Researcher: The target is a Sel1 repeat family protein from an unclassified Thiomonas.

Target sequence: MYSNGDGVPQDYAQAVSWLSKAVNQSFAPAEDALGTMYAKGLGVPQDDVIAYELYNISATNASPQHNYAAANREKLGAQMTQRQLAEGQSLTRRMLNMGILNAIKSMR

Starting nanobody, numbered sequentially: EVQLVESGGGLVQAGGSLRLSCVASGIDFEYIVVAWYRQPPGNERDWVATIFGSGIDYADSVKGRFTVSRDNAKNTLYLQMNSLEPEDTATYYCWDLNHDIWGQGTLVTVSS

Computed backbone of the complex, before any changes:
Amino acid sequence: MYSNGDGVPQDYAQAVSWLSKAVNQSFAPAEDALGTMYAKGLGVPQDDVIAYELYNISATNASPQHNYAAANREKLGAQMTQRQLAEGQSLTRRMLNMGILNAIKSMR
Amino acid sequence: EVQLVESGGGLVQAGGSLRLSCVASGIDFEYIVVAWYRQPPGNERDWVATIFGSGIDYADSVKGRFTVSRDNAKNTLYLQMNSLEPEDTATYYCWDLNHDIWGQGTLVTVSS
């Protein structure tokens, strides 16, 4: 299984790069959108644990009236194992130590 | 159900202007990341511009000529295209990145 970007559509890979800039600004909708990219494998390898944690961070930062990430987190979490949810907690610690994007890069 | 509908495309001469609209239902543009993309005939979709919060970012090829704006009351995203060139000929799409929903597109043809 190849991990390079040759098979990734150009518009999705560019969107991931650009969302990463917005995530560095702690913009809750960008965190939610990047979570969706990981949940569906759009421009990145699919990964429910990364997606869940991005939704969780976004939900913490979002307005209560328009918290799309909380709904996305609940839906994704319902299909995740307890082991995957525990892995999310480990990822949270890495995110606190090294930043969101650096922690994601440090995984595999 | 989330839907996006683009409009405002048409035929325009080089140097002219057009304003495209993207109207959303089922979501509020203010609380998502939305992008304009375009697909030239026979080519892949290219990024044009994105709006997130109060920030807007543009592709180098359109910077200074295109302006994105959002009308939250009408839940509508606009793309004002000035100084159009034949290379701007494409079908223009809006994309809700949070839900991965695309509009149907609106065709812009720029004649020389």

Modeller: Every structure and binding verdict here is a prediction from a modelled interface, not a measurement.

Researcher: The first trial pairs G53R and D57E in the nanobody's CDR2. Would they be expected to raise or lower binding?

Modeller: Lower it, most likely. In the starting design, our baseline, G53 only grazes the target's F27, and D57 grazes its W18 and K21. The variant has no reliable placement on the target, so its contacts are unknown, and this trial cannot separate the two replacements.

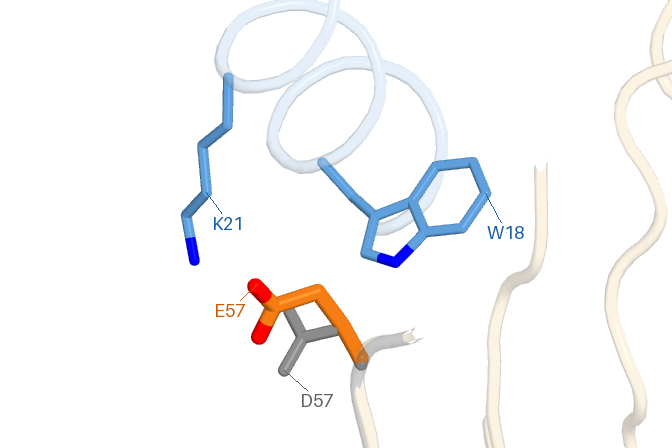
D57E near the target's W18 and K21, with the variant laid onto the earlier pose, the old side chain gray, the new one orange and target residues blue. These views use one predicted model apiece and draw its polar contacts as dashes; the discussion ignores those that don't recur across predictions.

Researcher: Might N98L, in CDR3, be expected to bind more poorly?

Modeller: Yes, poorer binding is expected. N98 hydrogen-bonds to the target's D32 and P29 backbone, rests against its A33, and reaches its T36 through a backbone hydrogen bond. Leucine is similar in size, but its side chain cannot form hydrogen bonds, which may be why the variant finds no convincing pose.

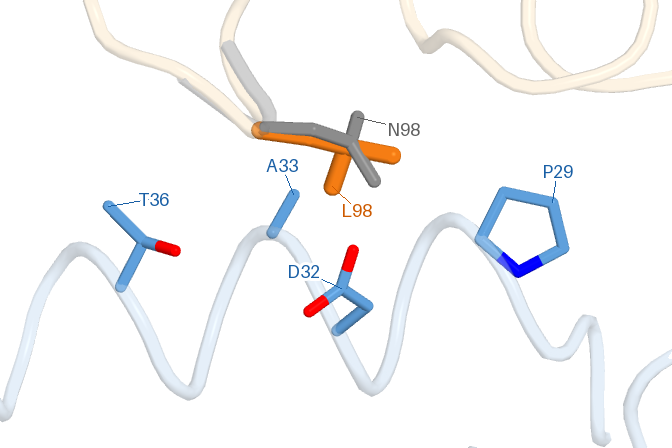
N98L laid onto the earlier pose, with the target's P29, D32, A33 and T36.

Researcher: What does Y31S, in CDR1, do to binding?

Modeller: Nothing notable; predicted binding holds steady. Serine touches the target's H66 as tyrosine does, so the ring seems dispensable in this design. The binder's W95 also gains contact with the target's D11, and L97 with its A15 and A33, to no net benefit. The baseline keeps Y31.

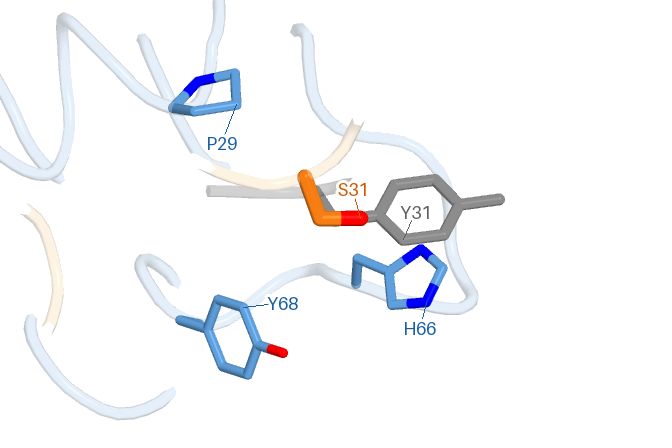
Y31S with the target's P29, H66 and Y68.

Researcher: Would D57W be expected to raise or lower binding relative to the baseline?

Modeller: Lower it, most likely. Aspartate makes only glancing contact with the target's W18 and K21. A large aromatic ring could in principle lie against those side chains, but the variant cannot be placed with confidence, and the contacts give no explanation.

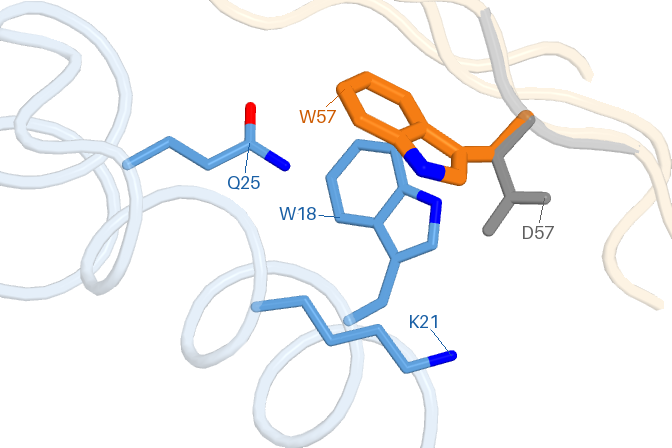
D57W laid onto the earlier pose, with the target's W18, K21 and Q25.

Researcher: Might G53R on its own bind more poorly?

Modeller: Yes, poorer binding is expected. Putting arginine where glycine skims the target's F27 leaves no dependable pose. This replacement is therefore unfavorable even without D57E, whose own effect remains unknown.

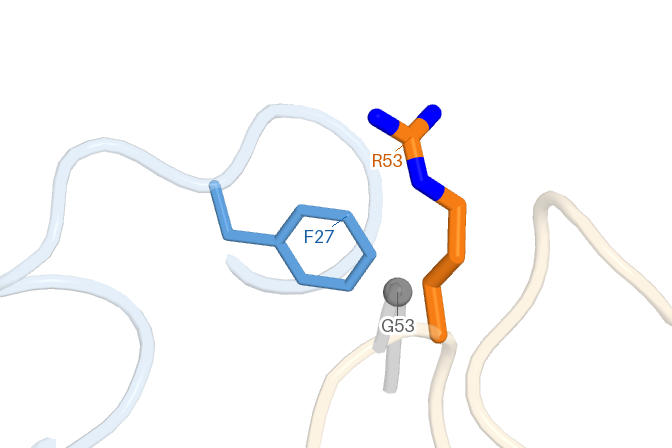
G53R beside the target's F27.

Researcher: What does G53K do to binding?

Modeller: It is predicted to weaken binding. Lysine, like arginine, brings a long, positively charged chain to the spot beside the target's F27, and the pose again becomes uncertain. Charge, bulk or the loss of glycine's flexibility could be responsible.

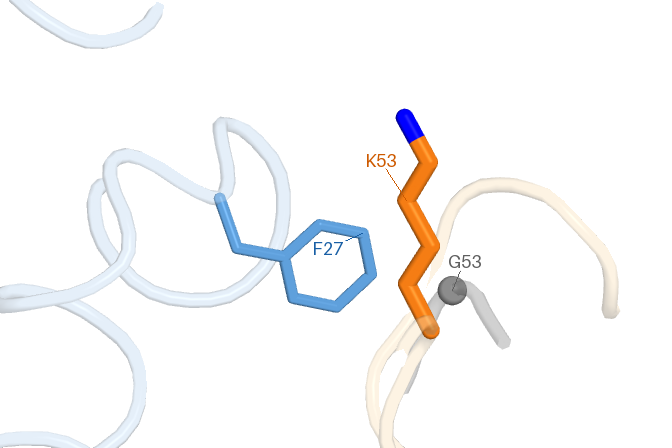
G53K beside the target's F27.

Researcher: Would G53L be expected to raise or lower it?

Modeller: Lower it, most likely. Leucine is uncharged and a natural partner for a ring like the target's F27, yet it too gives no trustworthy pose. Charge alone cannot explain the pattern. I infer that the loop needs glycine's small size or its access to unusual backbone angles.

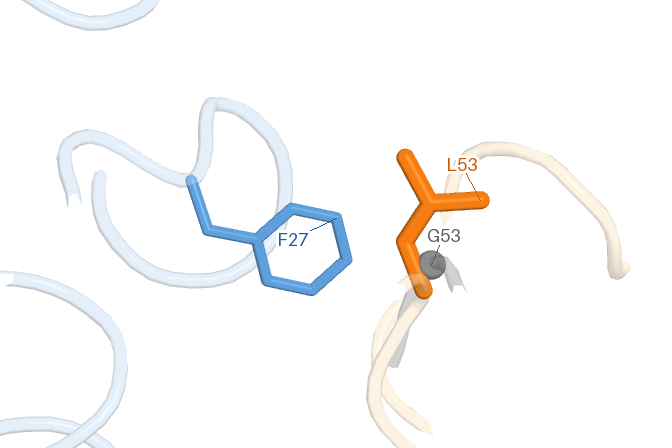
G53L beside the target's F27.

Researcher: Might D28Y in CDR1, together with T50I in CDR2, bind more poorly?

Modeller: No; it should bind better, and it becomes the baseline. Y28 gives up aspartate's hydrogen bond to the target's H66, but still lies against that residue and keeps the backbone hydrogen bond to the target's Y68. I50 likewise loses threonine's hydrogen bond to the target's W18 while staying against it.

In CDR3, L97 gains the target's M37 and loses its W18, N98 adds a backbone hydrogen bond to its N72, and W95 loses its A15. Less polar side chains may suit the rings of the target's H66 and W18, but neither replacement can be credited separately.

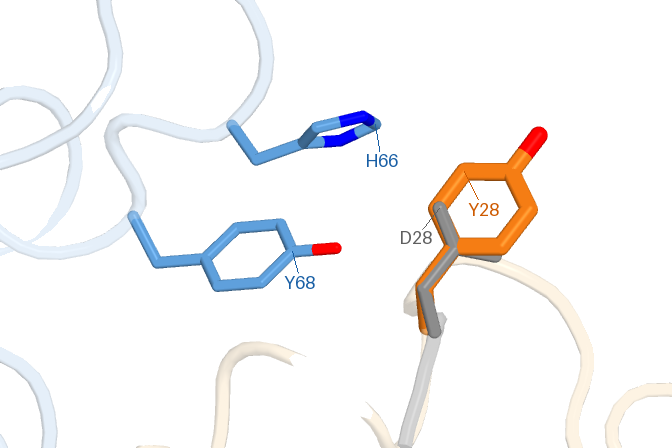
D28Y with the target's H66 and Y68.

Researcher: What does G55K, in CDR2, do to binding?

Modeller: Nothing notable; binding is predicted to stay level. Glycine has no lasting contact with the target, while lysine reaches out to hydrogen-bond with its Q25. An exposed hydrogen bond competes with water and often adds little, which may apply here. The baseline keeps G55.

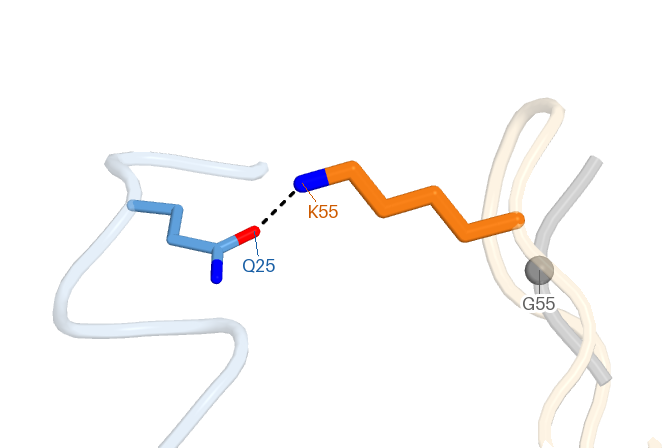
G55K with the target's Q25.

Researcher: Would Y28L and Y31H together be expected to raise or lower binding?

Modeller: Lower it, most likely by a lot. L28 preserves the contact with the target's H66 and the backbone hydrogen bond to its Y68. H31 adds a hydrogen bond to that H66, but loses the contact with the target's Y68 that Y31 makes in this baseline.

Farther away, the binder's W95 and L97 both leave the target's M37, and V33 trades the target's A33 for F27. The binder's Y37 and D46 gain hydrogen bonds to the target's Q14. Those polar gains may be poor compensation for lost nonpolar contact, though neither replacement can be singled out.

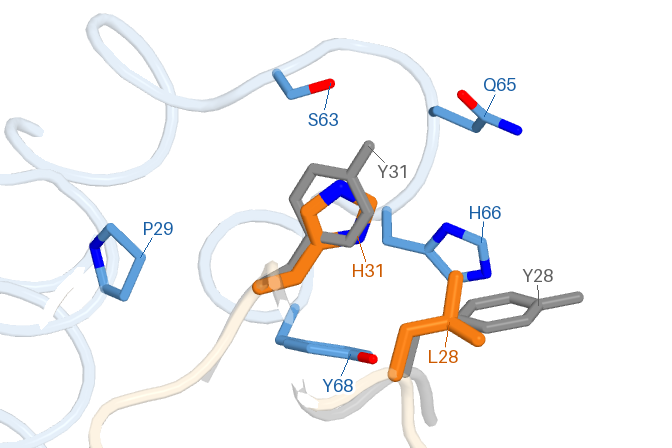
Y28L and Y31H with the target's P29, S63, Q65, H66 and Y68.

Researcher: Might H99N, in CDR3, bind more poorly?

Modeller: Yes, poorer binding is expected, so H99 stays. Histidine lies against the target's Y68, whereas asparagine loses that contact and merely brushes the target's K40 and N72. The flat ring probably offers the tyrosine a surface that a small amide cannot.

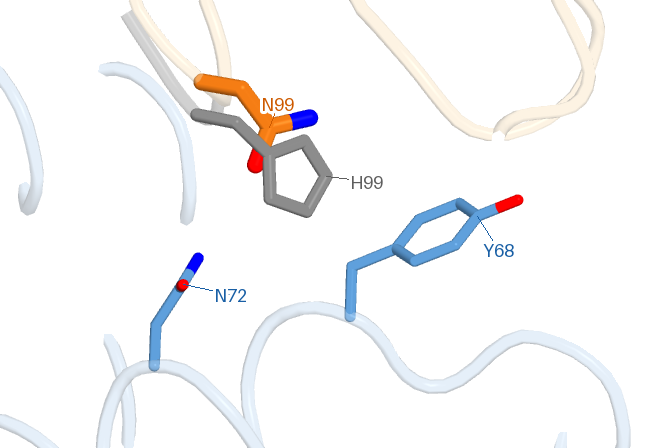
H99N with the target's Y68 and N72.

Researcher: What does D57T do to binding?

Modeller: It is predicted to weaken binding sharply. In this baseline, D57 both touches and hydrogen-bonds to the target's W18. With the short, branched threonine there is no credible pose, so the contacts cannot explain the size of the drop.

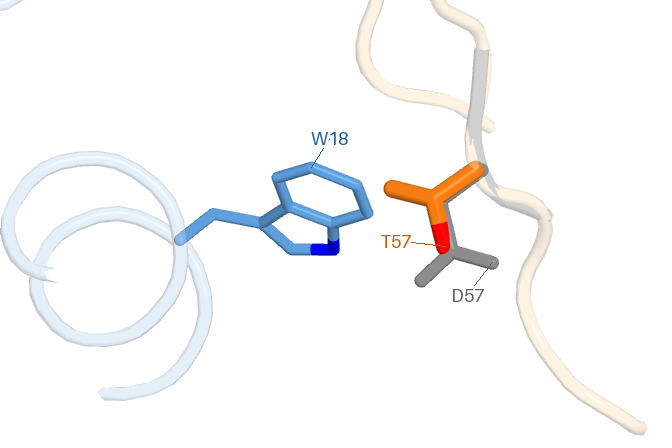
D57T laid onto the earlier pose, with the target's W18.

Researcher: Would W95F, in CDR3, be expected to raise or lower binding?

Modeller: Lower it, most likely by a wide margin. Tryptophan sits against the target's Y12 and M37, while phenylalanine holds no stable contact and the binder shifts. The backbone hydrogen bond to the target's Y68 passes from Y28 to Y31, V33 trades the target's A33 for F27, and the binder's Y37 loses its hydrogen bond to the target's D11 backbone.

A new salt bridge from D57 to the target's K21 does not rescue the variant. Being aromatic is apparently not enough here; the larger indole ring seems needed to reach the target and steady the pose.

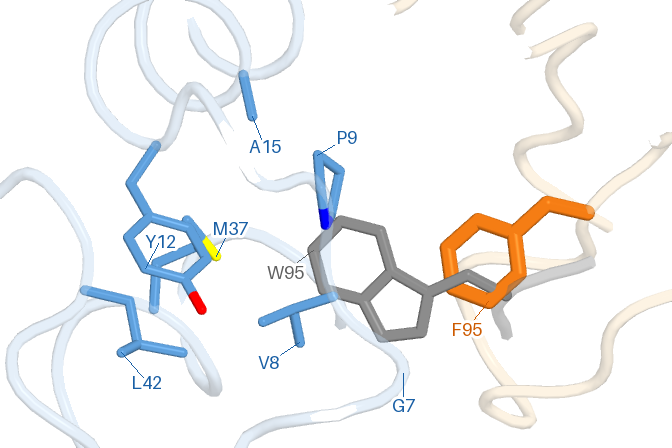
W95F with the target's G7, V8, P9, Y12, A15, M37 and L42.

Researcher: Might D57K bind more poorly?

Modeller: No; it should bind better, and it becomes the baseline. Lysine loses aspartate's hydrogen bond to the target's W18 but stays against the ring, and the binder's D100 gains contact with the target's L42. A long, flexible chain with a positive tip can suit a tryptophan's face, possibly better than threonine or the rigid tryptophan tried on the starting design. That is an inference, but the lost hydrogen bond is evidently not essential in the model.

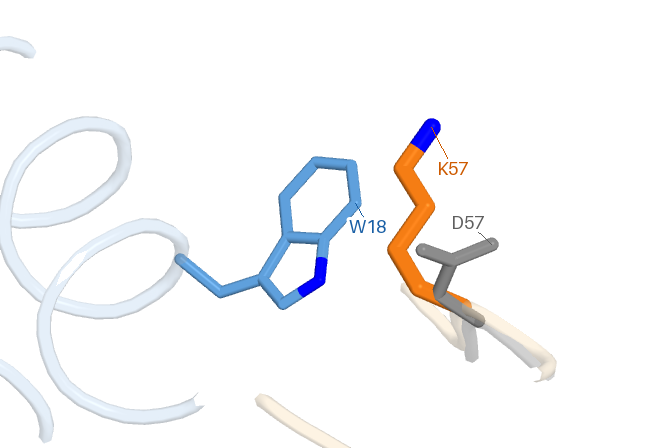
D57K with the target's W18.

Researcher: What does F52G, in CDR2, do to binding?

Modeller: It is predicted to strengthen binding greatly, and it is carried into the baseline. Phenylalanine rests against the target's F27, whereas glycine only skims that residue and the target's W18. The binder's V33 gains contact with that W18 while W47 loses it, and the binder's Y37 no longer leans on the target's D11. K57 also ends up near the target's like-charged K21.

These contacts do not readily explain so large a gain. Perhaps removing the ring relieves crowding or lets the loop settle more comfortably.

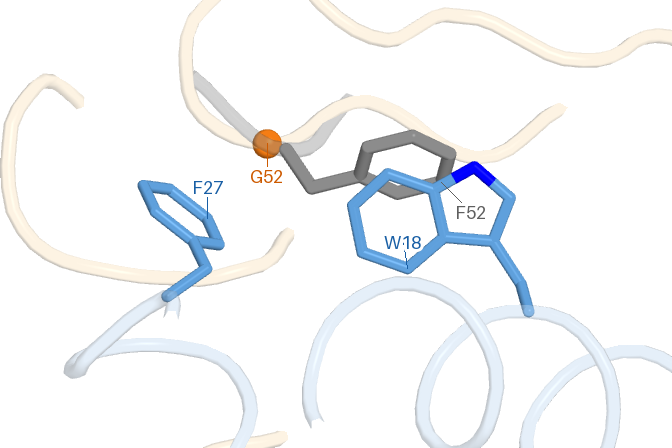
F52G with the target's W18 and F27.

Researcher: Would Y28P be expected to raise or lower binding?

Modeller: Lower it, most likely. Tyrosine touches the target's H66 and makes a backbone hydrogen bond to its Y68; proline loses both and only grazes that Y68. The binder's I32 and H99 also come away from it, and N98 sits less snugly against the target's D32. Proline lacks a backbone NH and restricts the loop's shape, either of which could disrupt this patch.

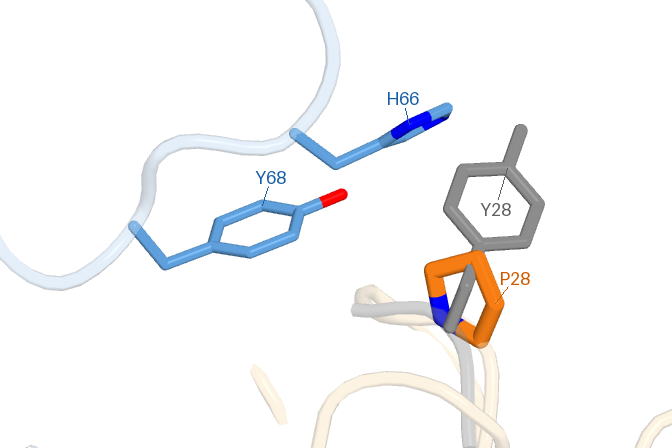
Y28P with the target's H66 and Y68.

Researcher: With glycine now at position 52, might G53L bind more poorly than the baseline?

Modeller: Yes, much poorer binding is expected. Leucine does make firmer contact with the target's F27 than glycine, S54 joins it there, and I50 gains the target's Q14. But V33 loses the target's A30 and K57 loses its W18. A side chain at position 53 may disturb the loop at the expense of more useful contacts, consistent with the earlier replacements there.

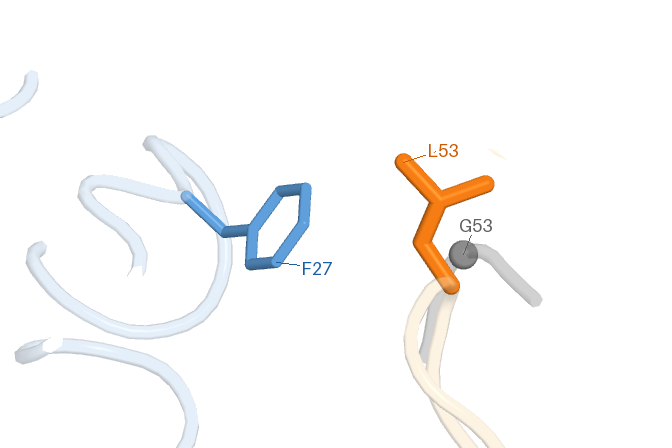
G53L against the target's F27.

Researcher: Which design comes out best overall?

Modeller: The one carrying D28Y, T50I, F52G and D57K. It has a confidently modelled interface and is predicted to bind far better than the start.

Its sequence: EVQLVESGGGLVQAGGSLRLSCVASGIYFEYIVVAWYRQPPGNERDWVAIIGGSGIKYADSVKGRFTVSRDNAKNTLYLQMNSLEPEDTATYYCWDLNHDIWGQGTLVTVSS

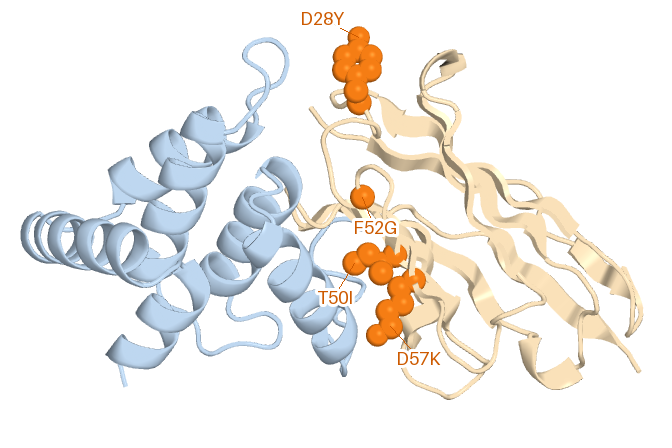
The whole final complex, with the target pale blue, the binder pale orange and side chains that differ from the start as orange spheres.

Researcher: What does this target want from a binder?

Modeller: The predictions favor nonpolar cover for its helical surface. That means tryptophan at binder position 95 against the target's Y12, A15 and M37, with V33, I50 and L97 covering the patch around its W18 and L19, although those last three are not tested individually. Lysine is the preferred choice tried at position 57, against the target's W18.

Around the target's H66 and Y68, they favor a ring such as histidine at binder position 99 and a backbone free to hydrogen-bond at 28, where the best design has tyrosine. Position 31 tolerates serine, at least in the starting design. The polar anchors are the binder's N98, hydrogen-bonded to the target's P29, D32, T36 and N72, and the unvaried D100, in a salt bridge with its K40.

Near the target's F27, they favor glycine at binder positions 52 and 53. They argue against bulk at either, and against proline at 28, threonine or tryptophan at 57, phenylalanine at 95, leucine at 98 and asparagine at 99. An extra hydrogen bond or salt bridge is no guarantee of better predicted binding, least of all when it comes with lost nonpolar contact elsewhere.